# An antibody Fv against a Cro/C1-type helix-turn-helix domain

A leucine near the start of one helix marks the site on this target, a Cro/C1-type helix-turn-helix domain protein. Loops from both chains of the antibody Fv converge on its side chain.

Target sequence: MTTTYKKARLRAKLKLADASEIIGIDEKDLGRIEKGIVKPSLFILKRMAYKYRVTTDYLLGVQL

Starting design: VH: EVQLVQSGAEVKKPGSSVKVSCKASGYTLNSYAISWVRQAPGQGLEWMGVIVPIKGITNYAQKFQGRVTITADESTSTAYMELSSLRSEDTAVYYCARWSLFIDDPEIYWGQGTLVTVSS VL: NFMLTQPHSVSESPGKTVTISCTRSSGSIGLFGVQWYQQRPGSAPTTVIYENNKRQSGVPDRFSGSIDSSSNSASLTISGLKTEDEADYYCQSSGILLGDQVFGGGTKLTVL

This is the structural model for those sequences.
Amino acid sequence: MTTTYKKARLRAKLKLADASEIIGIDEKDLGRIEKGIVKPSLFILKRMAYKYRVTTDYLLGVQL
Amino acid sequence: EVQLVQSGAEVKKPGSSVKVSCKASGYTLNSYAISWVRQAPGQGLEWMGVIVPIKGITNYAQKFQGRVTITADESTSTAYMELSSLRSEDTAVYYCARWSLFIDDPEIYWGQGTLVTVSS
Amino acid sequence: NFMLTQPHSVSESPGKTVTISCTRSSGSIGLFGVQWYQQRPGSAPTTVIYENNKRQSGVPDRFSGSIDSSSNSASLTISGLKTEDEADYYCQSSGILLGDQVFGGGTKLTVL
Repeated sequence: MTTTYKKARLRAKLKLADASEIIGIDEKDLGRIEKGIVKPSLFILKRMAYKYRVTTDYLLGVQL
Repeated sequence: EVQLVQSGAEVKKPGSSVKVSCKASGYTLNSYAISWVRQAPGQGLEWMGVIVPIKGITNYAQKFQGRVTITADESTSTAYMELSSLRSEDTAVYYCARWSLFIDDPEIYWGQGTLVTVSS
Repeated sequence: NFMLTQPHSVSESPGKTVTISCTRSSGSIGLFGVQWYQQRPGSAPTTVIYENNKRQSGVPDRFSGSIDSSSNSASLTISGLKTEDEADYYCQSSGILLGDQVFGGGTKLTVL
């Protein structure tokens, strides 16, 4: 099942390695976030939103 | 005006529980995260946990895992922190703090604090 | 899984400039956002700086935050020091995961 984090990355046309570099976390941690194994910190969530050009509510799967 | 107003001071006996409230005004509770932080007398700030109300997502510091429960009630715009099995070392001022989920509204606001005294 | 280290105390005279450091033990300090809080005796903390270098509304521009990547540290700089700046100052940062919130030990600023 593809999480909204992974969908946002794929929409931005970024490989996992490229995304991990611009977000500033390693591929293992980004992968775990995308699999829903762990929850990102609020700072990382907002950084993902900024870098992927989506909103934080899109990444959380809600309407704010 | 963003405001976080906490419930009043409490005196508790060891082994009991306390539930501190944090009422938000000036913003929609579901759009932000609420952290809980405590400060024992003469000590520094210690993070306890966080809730993201819109998803009901919580995370607790390992030190408090199993004793702390953080909840939120959107209908009353209130977050709660409950700490069980109280000990004398839990005597502290307990603060809530608001964290933005929005990229363009990142300011952080604090409640006034709630003194919880656990007397033996 | 990281620590933030602050000096226990700093002091300086009115009108001068003081810098309070905050060193992160692992992970790049600039990538996780550093907050600075001021706490006067008997009061709740108030936010001075968020996201490394941004001032909270109502904070004078003599307060500034900065990052030094080479030492993996953040600094709070207070210029034109006033006696009302005497307080405890805490840095705080997060890690990658929601539960990775860490405060520094705090720095007591004395204005002599």

Binder residues carry H: or L: for the heavy or light chain and are numbered sequentially along each; target residues have no prefix. Every structure here is computed, and every effect on binding is a judgment of the predicted interface, with nothing measured.

That leucine, Leu42, starts out against H:Ala33, H:Trp99 and L:Leu98. CDR-L3 runs alongside Val38 to Ser41, and CDR-L1 reaches Gly24 and Ile44. CDR-H3 meets Lys46, Ala49, Tyr50 and Thr56, while CDR-H2 covers Leu60, Val62 and Leu64. Each candidate is made from the best design so far, the working design, and compared with it.

## L:L98G

The candidate carrying L:L98G is predicted to be a looser binder than the starting design. In CDR-L3, L:Leu98 pairs its backbone with that of Lys39 and rests against Lys39 and Leu42. Glycine yields no reliable pose, but it presumably gives up that packing and makes the loop more flexible. Leucine stays.

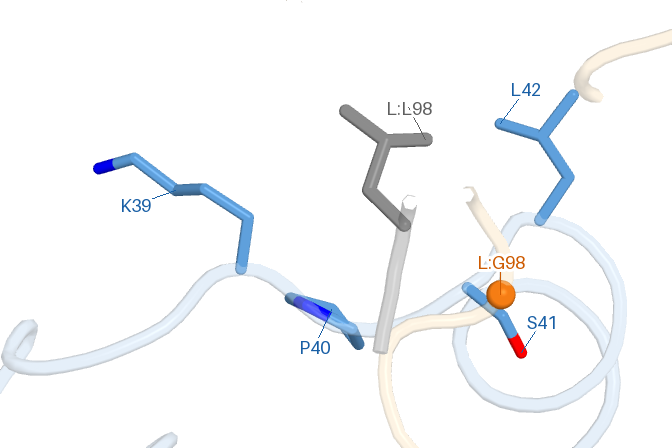
L:L98G laid onto the earlier design's pose, with the old side chain in gray, the new residue in orange and target Lys39 to Leu42 in blue. Each close-up shows one of several predicted models, with close polar atoms joined by dashes; the text counts only contacts that most of the models share.

## L:L97S

For the L:L97S variant, the modelled interface binds better. L:Leu97 leans on Val38, whereas serine only grazes the stretch from Val38 to Ser41, and neighbouring L:Ile96 loses one of its hydrogen bonds to Ser41. The contacts do not explain the gain, though a small polar residue may sit more easily in this turn. The edit enters the working design.

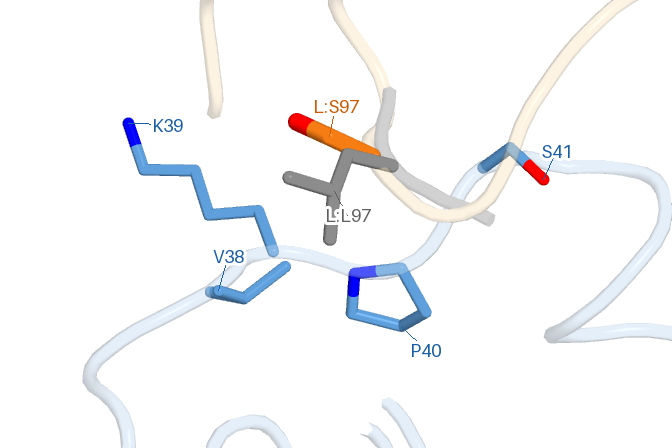
L:L97S beside target Val38, Lys39, Pro40 and Ser41.

## L:S97I

With L:S97I, the binder's predicted hold on the target loosens. Isoleucine replaces the light touch of serine with packing against Val38, much as leucine had. Since both aliphatic residues trail serine, covering Val38 apparently does not repay the cost of a larger side chain. Serine is kept.

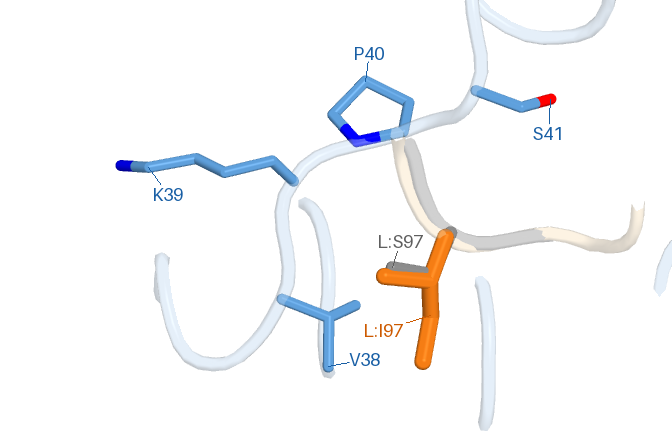
L:S97I with the target stretch from Val38 to Ser41.

## L:G33T

The edit under test is L:G33T, and it gives a far looser predicted binder than the working design. L:Gly33, in CDR-L1, lies just within reach of Phe43. The threonine variant cannot be placed with confidence; a likely reason is that the close approach to this ring leaves no room for a side chain.

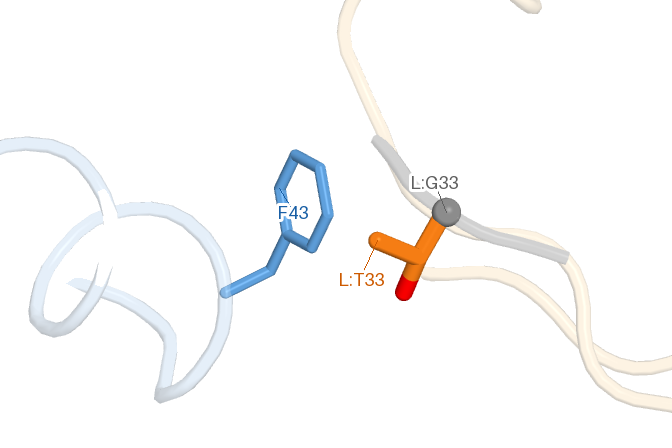
L:G33T laid onto the earlier design's pose, next to target Phe43.

## L:L98N

For L:L98N, the interface is computed to bind far worse. In the working design, L:Leu98 contacts Lys39, Ser41 and Leu42 as well as making its backbone bond to Lys39. Asparagine gives no dependable pose. It is close to leucine in size, which suggests that this spot needs a nonpolar surface.

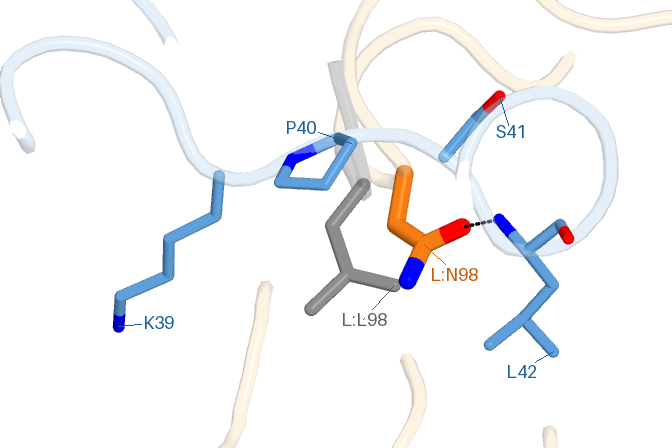
L:L98N among target Lys39, Pro40, Ser41 and Leu42.

## H:S100N

With H:S100N, the modelled hold is essentially unchanged. Serine and asparagine at this CDR-H3 position both make a backbone hydrogen bond to Lys46. A main-chain interaction can plausibly survive an exchange of small polar side chains. With no advantage to the edit, the working design keeps serine.

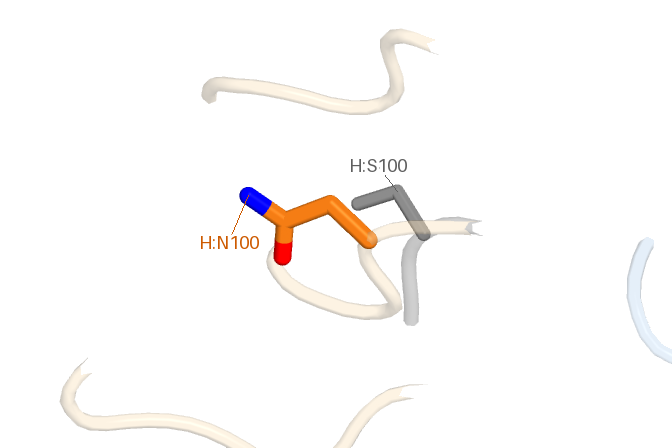
H:S100N, with no target residue close enough to be drawn.

## L:S97R

The L:S97R candidate is expected to bind more loosely than the working design. Arginine lies against Val38, which serine only skims. Leucine, isoleucine and arginine all make this contact and all rank below serine, so size seems to matter more here than charge.

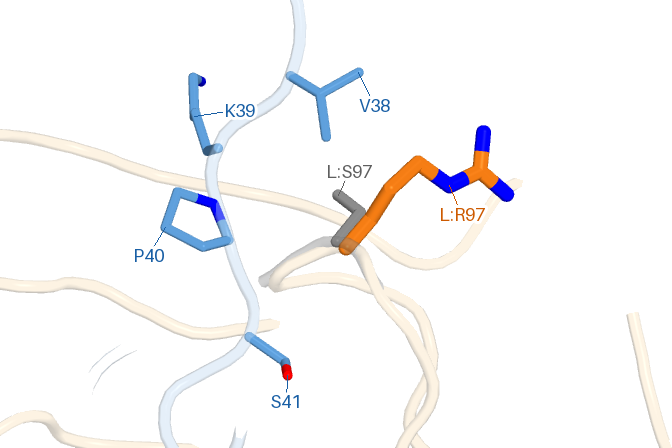
L:S97R alongside target Val38 to Ser41.

## H:K55E

For the H:K55E variant, predicted binding is far worse. H:Lys55 in CDR-H2 lies across Leu60 and Val62, a contact suited to the long hydrocarbon stem of lysine. Glutamate leaves the pose uncertain. Its shorter stem may bring a carboxylate too near these nonpolar residues, although this edit cannot separate reach from charge.

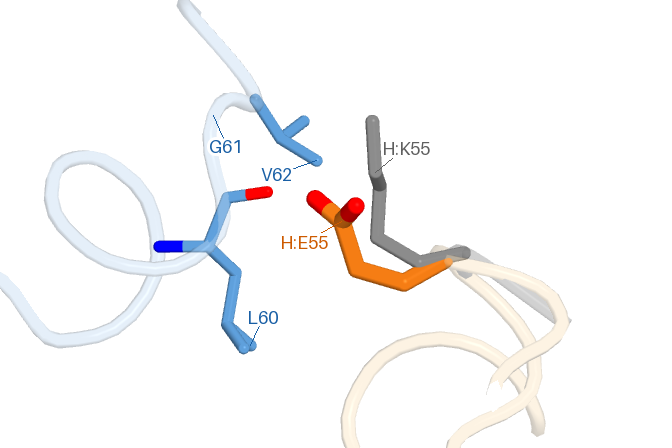
H:K55E laid onto the earlier design's pose, with target Leu60, Gly61 and Val62.

## L:I96N

With L:I96N, the computed hold loosens sharply. L:Ile96 in CDR-L3 sits against Ile25 and Asp29, and its main chain bonds to that of Ser41. No trustworthy pose emerges for asparagine. An amide is probably a poor partner for Ile25, and losing that packing may unsettle the backbone pairing too.

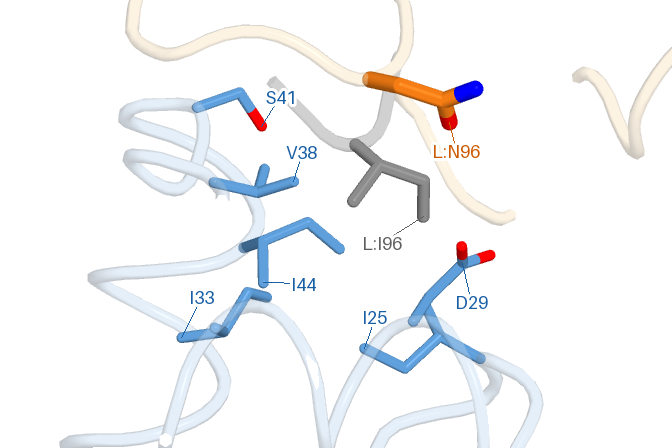
L:I96N laid onto the earlier design's pose, near target Ile25, Asp29, Ser41 and Ile44.

## L:L31W

The candidate with L:L31W is predicted to bind about as tightly as the working design. There, L:Leu31 of CDR-L1 makes a backbone hydrogen bond to Arg47. Tryptophan instead spreads over Ile23, Gly24 and Arg47. The new packing may simply offset the lost bond, and the edit is not carried forward.

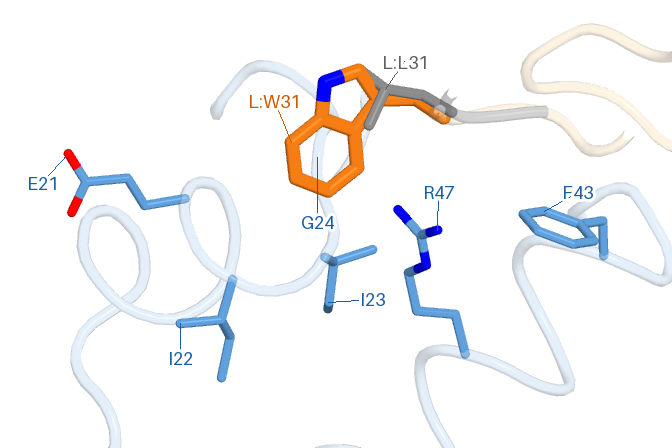
L:L31W with target Glu21 to Gly24, Phe43 and Arg47.

## L:L98Y

For L:L98Y, the modelled interface binds far worse. Leucine's fit against Lys39, Ser41 and Leu42 gives way to a complex with no well-defined pose. Tyrosine is probably too long and rigid for the space. Taken with glycine and asparagine, it points to a need for both the shape and the nonpolar character of leucine.

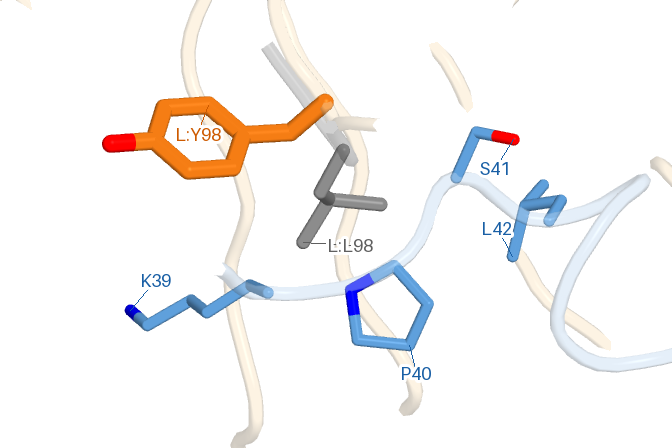
L:L98Y beside target Lys39 to Leu42.

## L:G33F

With L:G33F, the predicted hold becomes much looser. Glycine only brushes Phe43, and although aromatic rings can stack, the phenylalanine variant finds no convincing pose. As with threonine, crowding is the simplest reading.

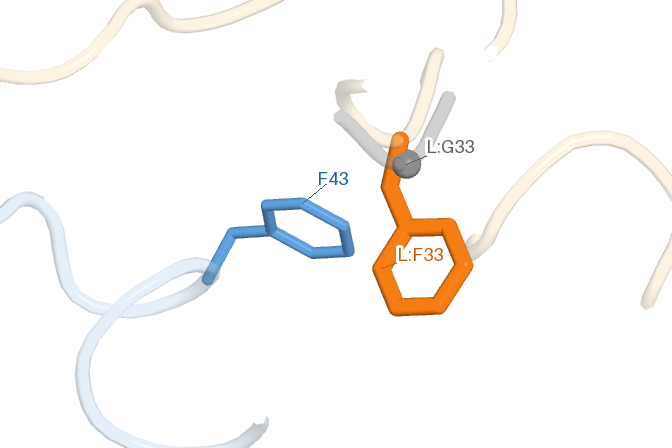
L:G33F next to target Phe43.

## L:I96H

Here the edit is L:I96H, and the result is computed to be a far looser binder. Isoleucine's contacts with Ile25, Asp29 and Ser41 cannot be followed into the variant, whose placement is unreliable. Histidine and asparagine differ in shape but are both polar, so this position appears to favor an aliphatic side chain.

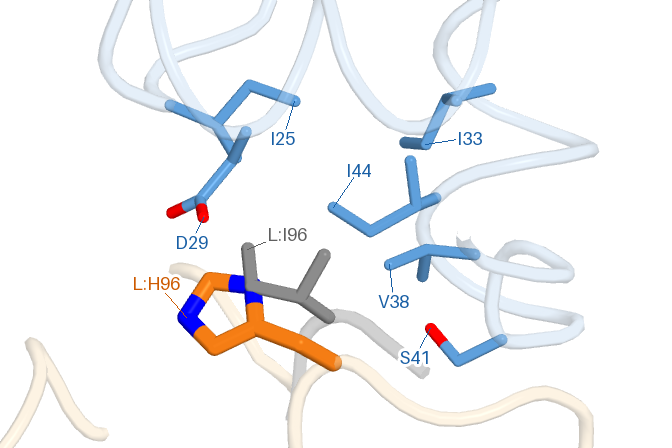
L:I96H laid onto the earlier design's pose, near target Ile25, Asp29, Ser41 and Ile44.

## L:G33A

For the L:G33A variant, the interface is predicted to bind far worse. Adding just a methyl group where glycine approaches Phe43 is enough to leave the pose unresolved. Alanine, threonine and phenylalanine fare alike, so either there is no spare room or the loop needs a backbone conformation that only glycine adopts easily.

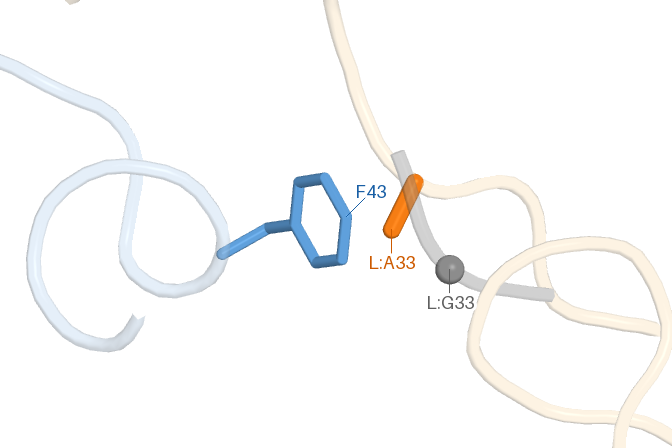
L:G33A with the ring of target Phe43.

## L:F32N

With L:F32N, the modelled hold loosens. L:Phe32 in CDR-L1 presses against Ile44, while asparagine makes only glancing contact with Ser41, Phe43 and Ile44. Elsewhere, L:Gly95 loses its backbone hydrogen bond to Ser41, and H:Ala33 gains packing against Leu42. The ring, which is retained, seems both to cover a nonpolar surface and to steady neighbouring CDR-L3.

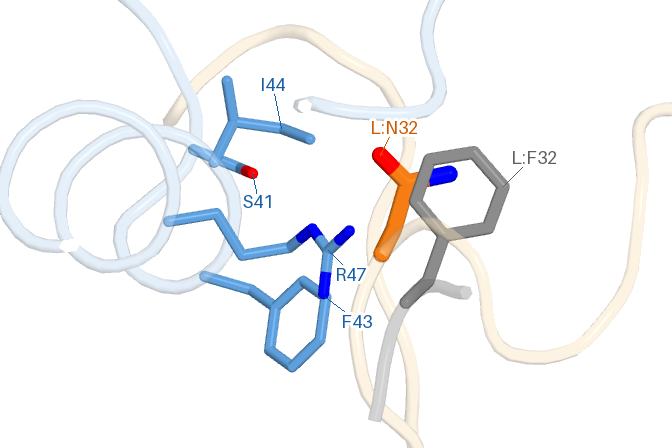
L:F32N facing target Ser41, Phe43, Ile44 and Arg47.

## L:L31F

The L:L31F candidate is predicted to be a far tighter binder than the working design. In place of leucine's backbone bond to Arg47, phenylalanine nestles among Ile23, Gly24, Ile25, Phe43, Ile44 and Arg47. L:Phe32 also gains contact with Phe43, while the salt bridge from L:Glu51 to Lys46 is lost.

The phenyl ring appears to fit a largely hydrophobic hollow, reaching Ile25, Phe43 and Ile44 in a way that the bulkier tryptophan does not. The edit joins L:L97S in the working design.

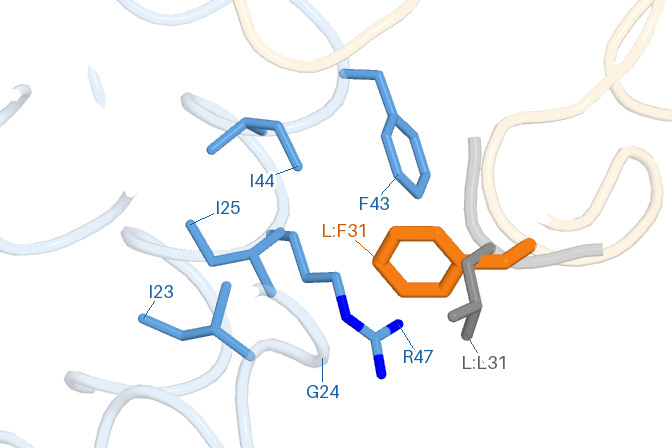
L:L31F among target Ile23, Gly24, Ile25, Phe43, Ile44 and Arg47.

## H:L101G

For H:L101G, the computed interface binds worse. H:Leu101 in CDR-H3 rests on Leu42 and makes a backbone hydrogen bond to Thr56; glycine merely grazes Lys46. Around it, H:Trp99 loses Leu42, H:Phe102 picks up Leu42 and Leu45, and H:Ser100 trades its backbone bond to Lys46 for another hydrogen bond to that residue. The loop seems to rearrange without fully replacing the leucine, which stays.

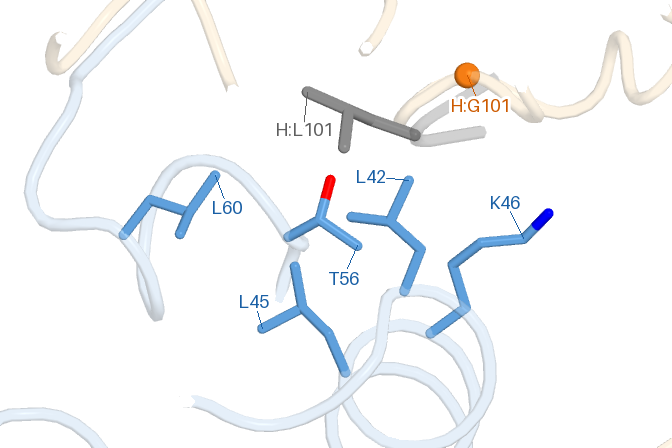
H:L101G with target Leu42, Leu45, Lys46, Thr56 and Leu60.

## H:F102S

With H:F102S, the predicted hold tightens. Both phenylalanine and serine at this CDR-H3 position scarcely reach Lys46, so the contacts offer no explanation. Possibly a small polar residue suits the loop better than a large ring with little target surface to cover. The edit is carried forward.

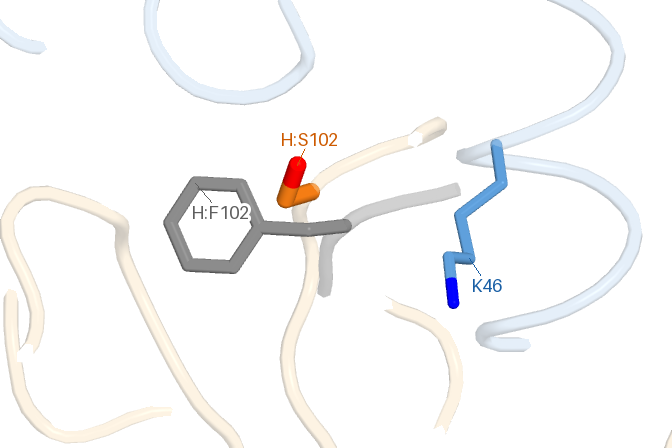
H:F102S near target Lys46.

## The design with H:F102S/L:L31F/L:L97S

The best design of the series combines H:F102S/L:L31F/L:L97S. It is predicted to bind far better than the start, and its interface is modelled with confidence.

Final design: VH: EVQLVQSGAEVKKPGSSVKVSCKASGYTLNSYAISWVRQAPGQGLEWMGVIVPIKGITNYAQKFQGRVTITADESTSTAYMELSSLRSEDTAVYYCARWSLSIDDPEIYWGQGTLVTVSS VL: NFMLTQPHSVSESPGKTVTISCTRSSGSIGFFGVQWYQQRPGSAPTTVIYENNKRQSGVPDRFSGSIDSSSNSASLTISGLKTEDEADYYCQSSGISLGDQVFGGGTKLTVL

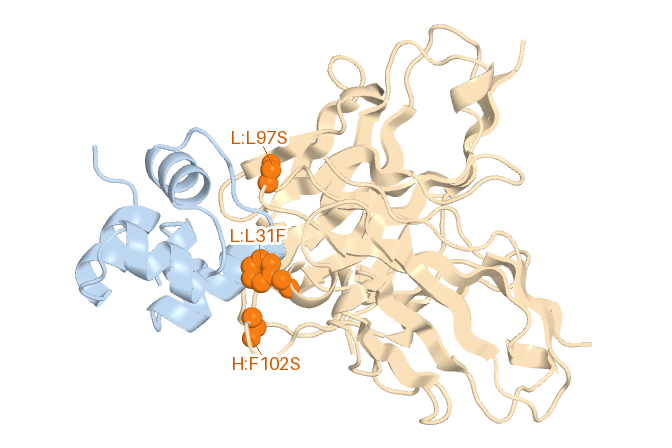
The whole final complex, with the target in pale blue, the binder in pale orange and the side chains that differ from the start as orange spheres.

## What this target wants from a binder

The predictions favor closely fitted nonpolar side chains around Leu42, Phe43 and Ile44, supported by backbone hydrogen bonds. In CDR-L1, that means phenylalanine at L:31 to bridge the Ile23 to Ile25 segment and the Phe43 helix, phenylalanine at L:32, and glycine at L:33. In CDR-L3, it means aliphatic L:Ile96 and L:Leu98, whose backbones pair with Ser41 and Lys39 respectively.

On the heavy chain, the models favor H:Leu101 against Leu42 and H:Lys55 across Leu60 and Val62, while H:100 accepts serine or asparagine. Other contacts in the final model go untested, including H:Ala33 and H:Trp99 on Leu42, H:Ile103 on Ala49 and Tyr50, and a hydrogen bond from H:Ser31 to Asp57. At L:97 and H:102, on the fringe of the interface, serine is preferred to the larger residues tried.

The changes to avoid, by these predictions, are a side chain at L:33, polar replacements at L:32, L:96 or L:98, glycine in place of the leucines at L:98 and H:101, and glutamate at H:55. Added bulk is favored only where its shape matches the target, as with phenylalanine at L:31, where the still larger tryptophan brings no predicted gain.